User: Which surface does this nanobody cover on its target, a helix-turn-helix domain-containing protein from Stenotrophomonas?

Target: MLTEFGKALRKLRIDFSLTLGGLGELLGVSAAFLSAVETGRKPVPSNLLAKLQSQLPIGQETLRSLEVAAAKQMNEVVVGLGSQRNDRARELAVAFARRFDTMDAEEVEKMFAQLDKLK

Starting nanobody: EVQLVESGGGLVQPGGSLTLSCAASGFTYSIDLMAWYRQAPGKKRELVAGIDDDGYTGYADSVKGRFTISRDNAKNSVYLQMNSLRAEDTAVYYCAAVADDPSEGGRSKRYWGQGTLVTVSS

Predicted structure:
Amino acid sequence: MLTEFGKALRKLRIDFSLTLGGLGELLGVSAAFLSAVETGRKPVPSNLLAKLQSQLPIGQETLRSLEVAAAKQMNEVVVGLGSQRNDRARELAVAFARRFDTMDAEEVEKMFAQLDKLK
Amino acid sequence: EVQLVESGGGLVQPGGSLTLSCAASGFTYSIDLMAWYRQAPGKKRELVAGIDDDGYTGYADSVKGRFTISRDNAKNSVYLQMNSLRAEDTAVYYCAAVADDPSEGGRSKRYWGQGTLVTVSS
Repeated sequence: MLTEFGKALRKLRIDFSLTLGGLGELLGVSAAFLSAVETGRKPVPSNLLAKLQSQLPIGQETLRSLEVAAAKQMNEVVVGLGSQRNDRARELAVAFARRFDTMDAEEVEKMFAQLDKLK
Repeated sequence: EVQLVESGGGLVQPGGSLTLSCAASGFTYSIDLMAWYRQAPGKKRELVAGIDDDGYTGYADSVKGRFTISRDNAKNSVYLQMNSLRAEDTAVYYCAAVADDPSEGGRSKRYWGQGTLVTVSS
């Protein structure tokens, strides 16, 4: 049985004419691992979406769909700080990560509202 | 010696229906995806519909709800039922198969048929 992310990956493979093995090669993972992700036996790796985006010209709507589905099947999300030169922004990322597990529903919605204001 | 042979194209009136068929031969290994593409004059070839070996399907937005793809794995054949046809559906329709070819350096390889013309005209 396919998860929502698994269904999204199958559609992606159809759109880009990729076999399971071909997609695995692009993503640096085995076909067996991808099959397990598609069926929910493994979580979505934190770097998988970034790799997908770098390897395939995925439209914005498709990417948004993938992100929503992946969030339901991830154990972690990784924020890279290497290109961020603003020390306060780097501090924000660390503070956010520390506070994330304890955010209540109201705090989450406030954060979404702030993100929606960014272009 | 891999071959994909399309059939079923022709002239049809707007609102009409047509069924395309494609038979794949010469494969000594399983075919992961089968698909239909189309190319109108002066335009890029575009995916119309695809189906994997488990029967999962995907459709272009422009045909969703009007076209249905299906597959017979025993015959290595794929079909496209086209209903409610419109002038903009006029194109050469190409069958495609995607498989891992053990003799190729890459894993995925796409094979094409010769195409069948569908003309939707009043």

Advisor: It covers a target helix bearing Arg10, Arg13 and Ile14, and the adjoining loop from Ser17 to Thr19. Numbering is sequential along each chain, without an antibody scheme. Every structure and outcome here is computed, and none is measured. Each variant is built on and compared with the incumbent, the best design so far.

User: Binder Asp52 in CDR2 forms a salt bridge with target Arg10. What does Asp52Glu do?

Advisor: It scores below the starting design. Glu52 pairs with target Arg10 and Arg13 and touches Ile14, but binder Asp32 loses its hydrogen bond to the target's Leu20 backbone. The extra reach may shift the neighbouring loop.

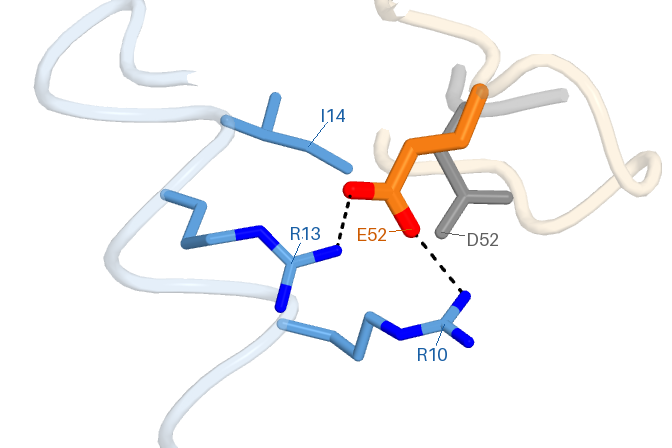
Asp52Glu beside target Arg10, Arg13 and Ile14, with the old side chain gray, the new one orange and target residues blue. Throughout, dashed lines are the polar contacts of just the one model drawn; a bond that most other predictions lack is treated as absent in the text.

User: And Ser108Glu? This CDR3 serine rests against target Leu18 and hydrogen-bonds to Thr19, including its backbone.

Advisor: That variant scores far below the incumbent, with no reliable binding arrangement predicted. A long, charged side chain probably cannot replace a small hydroxyl so near the target backbone.

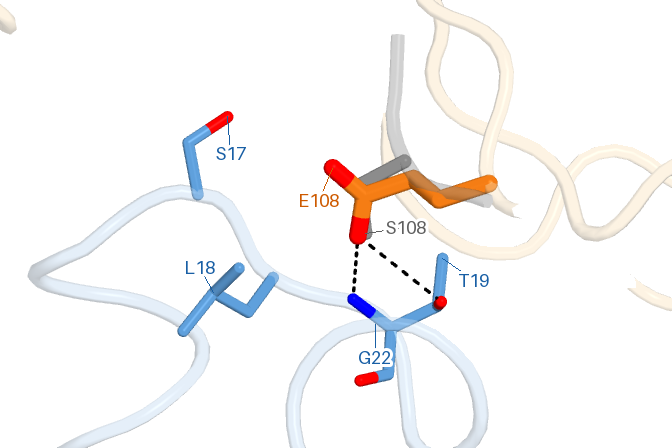
Ser108Glu near target Ser17, Leu18 and Thr19.

User: In CDR1, Leu33 lies against target Ile14 and Ser17. How does Leu33Tyr fare?

Advisor: It scores far below, and its placement becomes uncertain. The ring may be too large for the space between helix and loop.

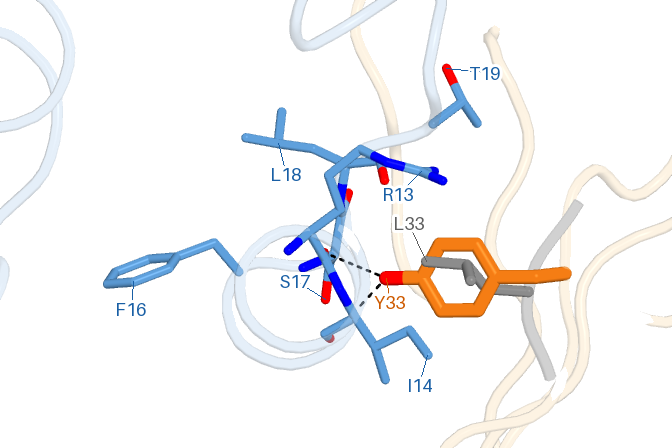
Leu33Tyr among target Arg13, Ile14 and Ser17.

User: What about Ile51Trp + Asp100Phe? Binder Ile51 has no consistent target contact, while Asp100 touches and hydrogen-bonds to target Thr19.

Advisor: The pair scores far below the incumbent and yields no dependable complex. Tryptophan might disturb the nanobody's fold, and phenylalanine cannot supply the hydrogen bond, but their effects cannot be separated.

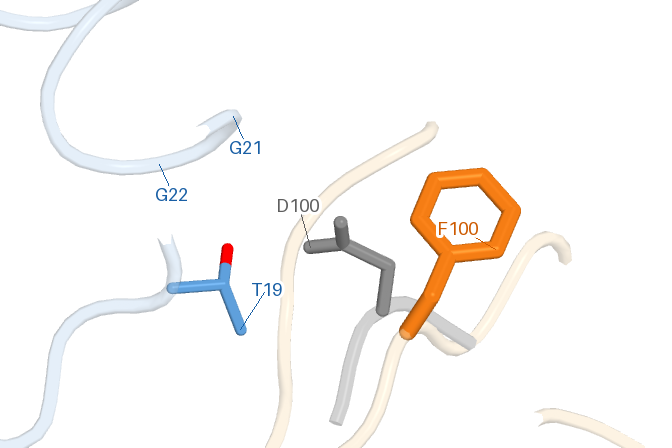
Asp100Phe near target Thr19, Gly21 and Gly22, overlaid on the earlier design's pose.

User: Binder Asp32 pairs with target Arg13, touches Thr19 and hydrogen-bonds to the Leu20 backbone. What happens with Asp32Glu?

Advisor: It scores above the starting design and becomes the incumbent. Glu32 keeps those contacts and also nestles against target Leu20. One more methylene seems to improve the fit while preserving the charge.

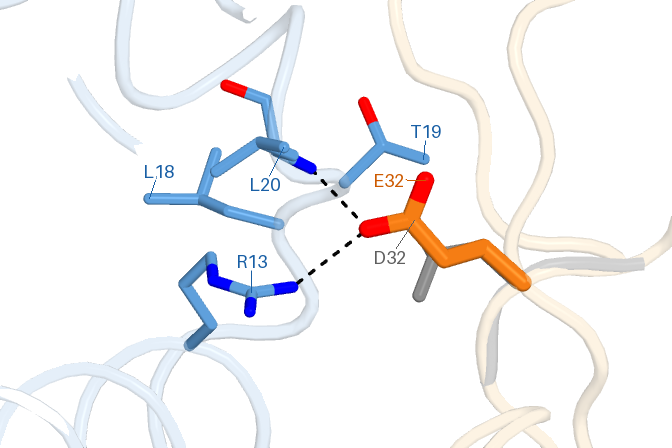
Asp32Glu with target Arg13, Thr19 and Leu20.

User: Glu32Gln + Val98Ile changes that glutamate and a CDR3 valine resting on target Ser17. How does it compare?

Advisor: It scores below the incumbent. Gln32 keeps the backbone hydrogen bond but lacks the salt bridge, and Ile98 meets target Thr19 instead. Binder Leu47 leaves target Ile14, and binder Arg110 trades its contacts with target Ser17 for a backbone bond. Either lost charge or added bulk could be responsible.

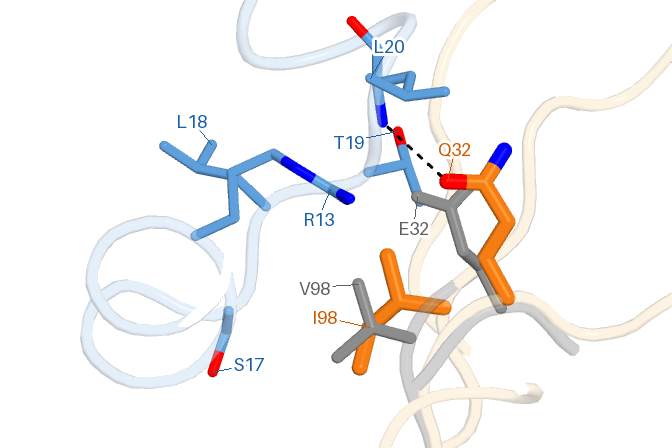
Glu32Gln + Val98Ile around target Arg13, Ser17, Thr19 and Leu20.

User: And Glu32Ala + Ser108Tyr? In the incumbent, these positions hold target Arg13, Thr19 and Leu20.

Advisor: This variant scores far below, without a trustworthy docking geometry. Alanine cannot form the salt bridge and tyrosine may crowd the target loop, so both are suspects.

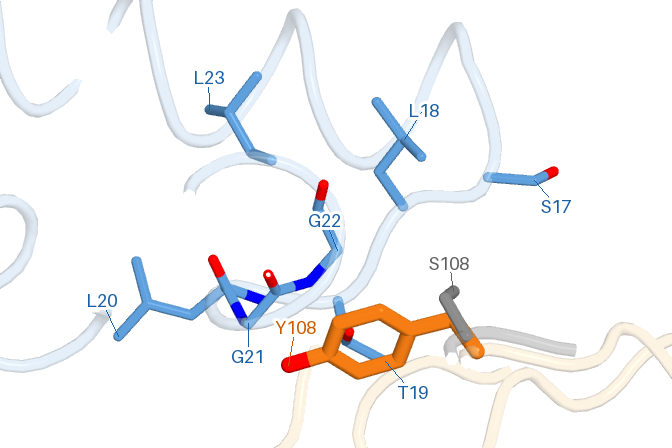
Ser108Tyr by target Leu18, Thr19 and Gly22, superimposed on the earlier design's pose.

User: Binder Tyr56 touches target Leu2 and Arg10, and binder Asp100 still bonds to target Thr19. What does Tyr56Phe + Asp100Pro give?

Advisor: It scores about level with the incumbent, which stays. Phe56 additionally reaches target Lys7, Lys11 and Ile14, but Pro100 only grazes target Thr19, and binder Glu32 loses its salt bridge. Gains and losses may cancel.

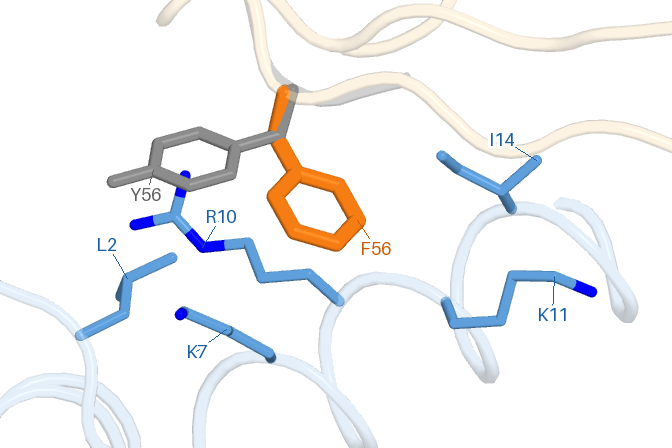
Tyr56Phe with target Leu2, Lys7, Arg10, Lys11 and Ile14.

User: What of Asp52Glu + Tyr56Asn, where both old residues contact target Arg10?

Advisor: Together they score far below the incumbent, and the nanobody cannot be placed with confidence. Asp52Glu alone costs less in the starting design, which suggests that losing the aromatic ring adds to the damage.

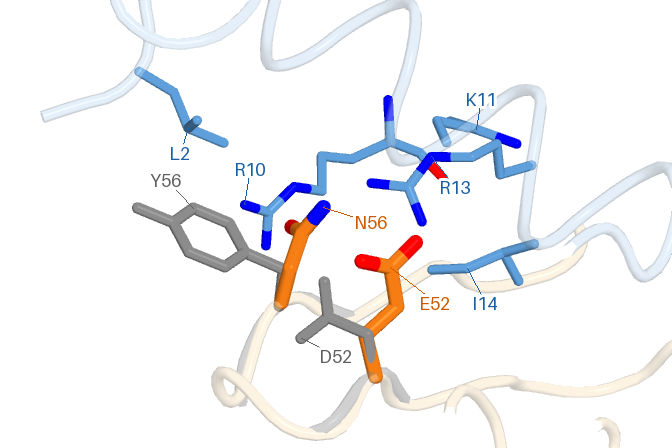
Asp52Glu + Tyr56Asn near target Leu2, Arg10 and Ile14, laid onto the earlier design's pose.

User: How about Leu33Ile + Gly58Ser? The leucine contacts target Ile14 and Ser17, while the CDR2 glycine just brushes Ile14.

Advisor: This one scores above the incumbent, and both substitutions carry forward. Ile33 stays on target Ile14, although binder Leu47 loses that contact. Ser58 hydrogen-bonds to target Lys11 and Asp15 and lies against Lys11 and Ile14. Wider coverage of the helix may help, though neither substitution is tested alone.

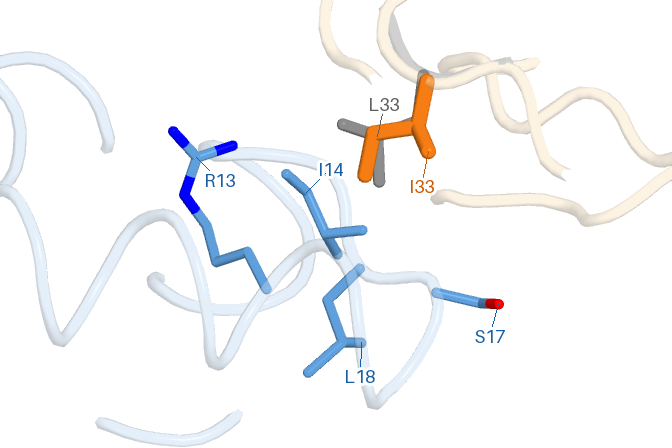
Leu33Ile beside target Arg13, Ile14, Ser17 and Leu18.

User: With binder Ile33 now against target Ile14, what does Ile33Tyr do?

Advisor: It scores far below the new incumbent, leaving no convincing complex. Tyrosine has this effect in both backgrounds, strengthening the inference that space here is limited.

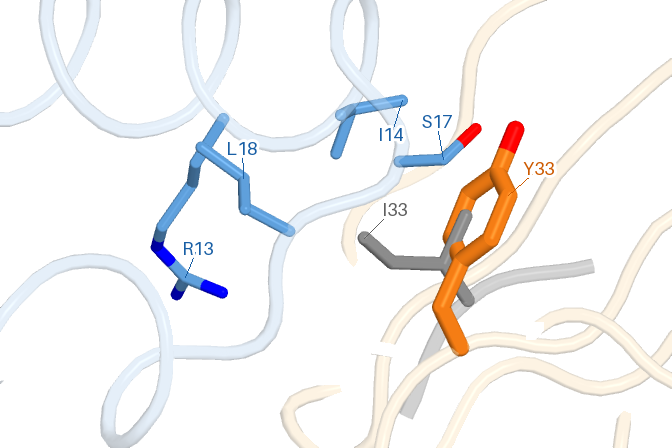
Ile33Tyr near target Arg13, Ile14, Ser17 and Leu18.

User: Consider Asp52Leu + Tyr56Phe. The aspartate pairs with target Arg10 and touches Ile14, and the tyrosine leans on Arg10.

Advisor: The variant scores above the incumbent and replaces it. Leu52 sits against target Arg10 and Ile14, while Phe56 covers both plus Leu2 and Lys7. The salt bridge at position 52 goes, as do binder Ser58's hydrogen bonds and a bridge from binder Arg107 to target Glu25. Burying Ile14 and the hydrocarbon stems of the basic residues plausibly outweighs those losses, but the credit belongs to the pair.

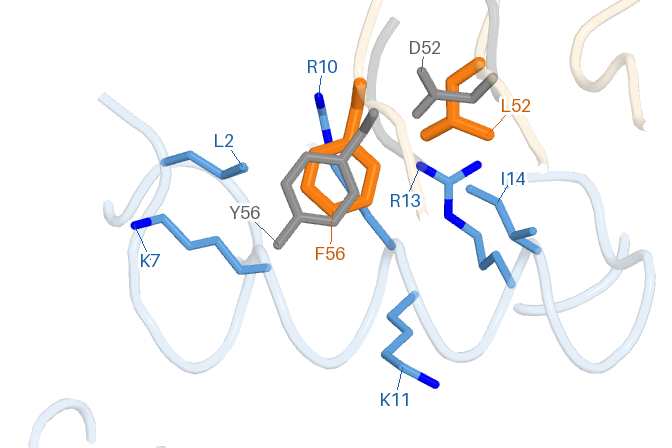
Asp52Leu + Tyr56Phe with target Leu2, Lys7, Arg10 and Ile14.

User: In CDR3, Val98 contacts target Ser17 and Ala99 skims target Thr19. Does Val98Thr + Ala99Val change anything?

Advisor: It scores about the same and is not kept. Both new side chains make only glancing contact with the target loop, and binder Ile33 slips off target Ile14. These modest substitutions seem tolerated without adding anything.

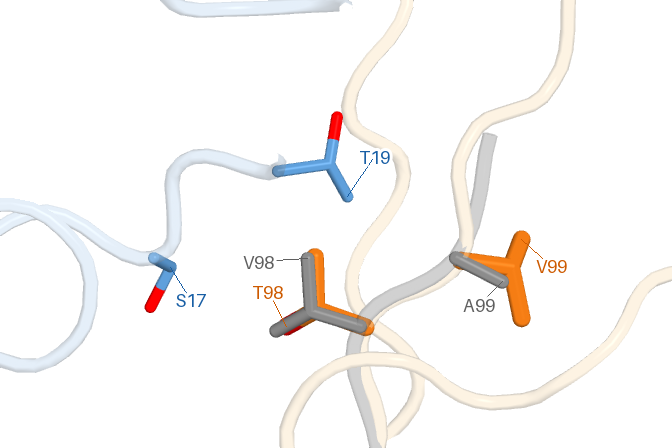
Val98Thr + Ala99Val beside target Ser17 and Thr19.

User: Binder Ser58 now hardly reaches target Lys11 and Ile14. What about Ser58Thr?

Advisor: It scores roughly even with the incumbent, so serine stays. Thr58 makes fuller contact with both residues, but apparently the added methyl contributes little.

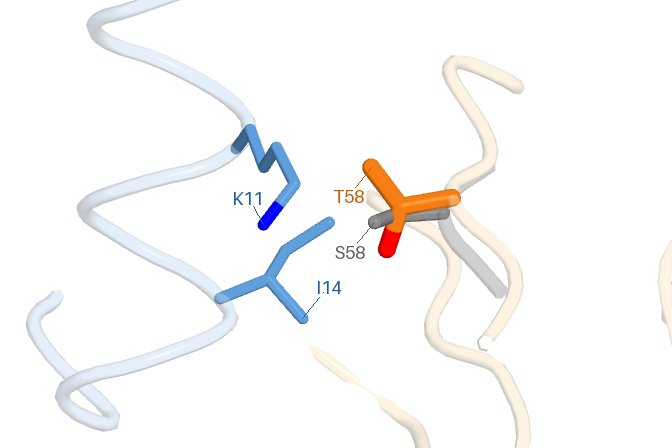
Ser58Thr next to target Lys11 and Ile14.

User: Asp54 in CDR2 forms a salt bridge with target Arg10. How does Asp54Glu do?

Advisor: The two designs score about alike, and aspartate is retained. Glu54 pairs with target Arg10 and Arg13 but also approaches target Glu38, where repulsion may offset the extra attraction.

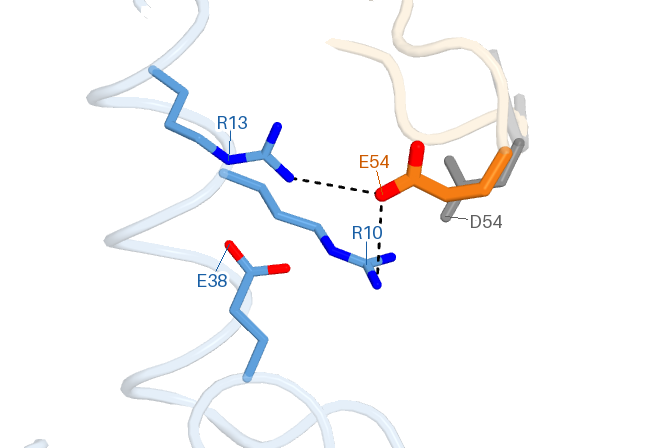
Asp54Glu among target Arg10, Arg13 and Glu38.

User: And Leu52Phe + Ser108Arg? The leucine covers target Arg10 and Ile14, while the serine touches target Leu18 and bonds to Thr19.

Advisor: That combination scores below the incumbent. Phe52 adds contact with target Arg13, while Arg108 bonds to the target's Ser17 backbone in place of Thr19. Binder Tyr37 loses its hydrogen bond to target Ser17, and binder Phe56 leaves target Ile14. Either larger side chain could be displacing its neighbours.

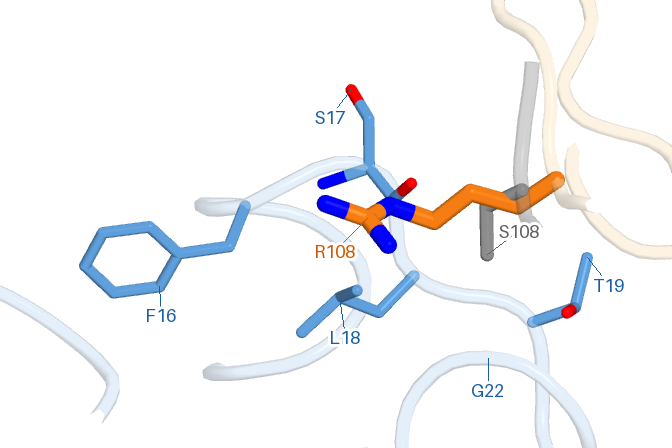
Ser108Arg by target Ser17, Leu18 and Thr19.

User: What does Asp54Trp do, given the aspartate's bridge to target Arg10?

Advisor: It scores below the incumbent. Trp54 finds no lasting target contact, so it probably gives up the charge pair for nothing in return.

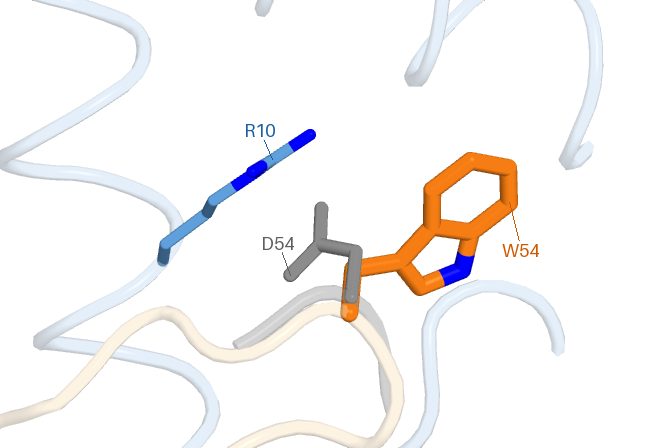
Asp54Trp near target Arg10.

User: Which design is best overall?

Advisor: The one carrying Asp32Glu + Leu33Ile + Asp52Leu + Tyr56Phe + Gly58Ser. It scores far above the start, with a confidently predicted interface.

Final nanobody: EVQLVESGGGLVQPGGSLTLSCAASGFTYSIEIMAWYRQAPGKKRELVAGILDDGFTSYADSVKGRFTISRDNAKNSVYLQMNSLRAEDTAVYYCAAVADDPSEGGRSKRYWGQGTLVTVSS

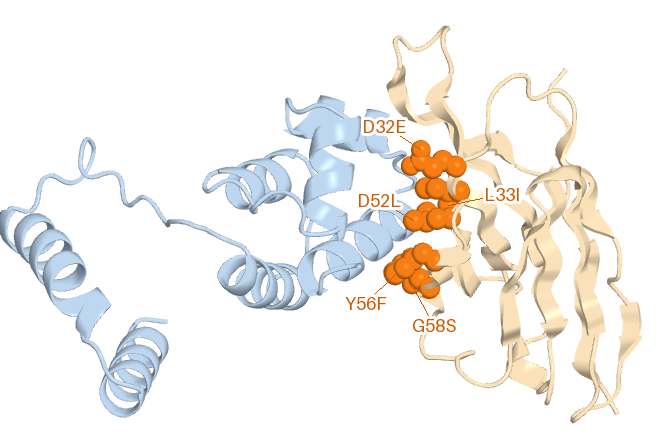
The whole final complex, with the target pale blue, the binder pale orange and side chains that differ from the start as orange spheres.

User: So what does this target want from a binder?

Advisor: The predictions favor a hydrophobic patch flanked by acids. Binder Ile33, Leu47, Leu52 and Phe56 gather around target Ile14, while binder Glu32 and Asp54 pair with target Arg13 and Arg10, respectively. Serine and threonine do similarly at binder position 58. The gains at 33, 52, 56 and 58 come from paired substitutions, so individual contributions remain uncertain.

Along the target loop, the predictions favor keeping hydrogen bonds: binder Tyr37 and Arg110 to target Ser17, and binder Asp100 and a small Ser108 to target Thr19. On the binder, they argue against tyrosine at 33, glutamate at 52 or 108, and tryptophan at 54. Less directly, paired variants warn against removing the charge at 32, dropping the ring at 56, or adding bulky side chains at 51, 52, 100 or 108.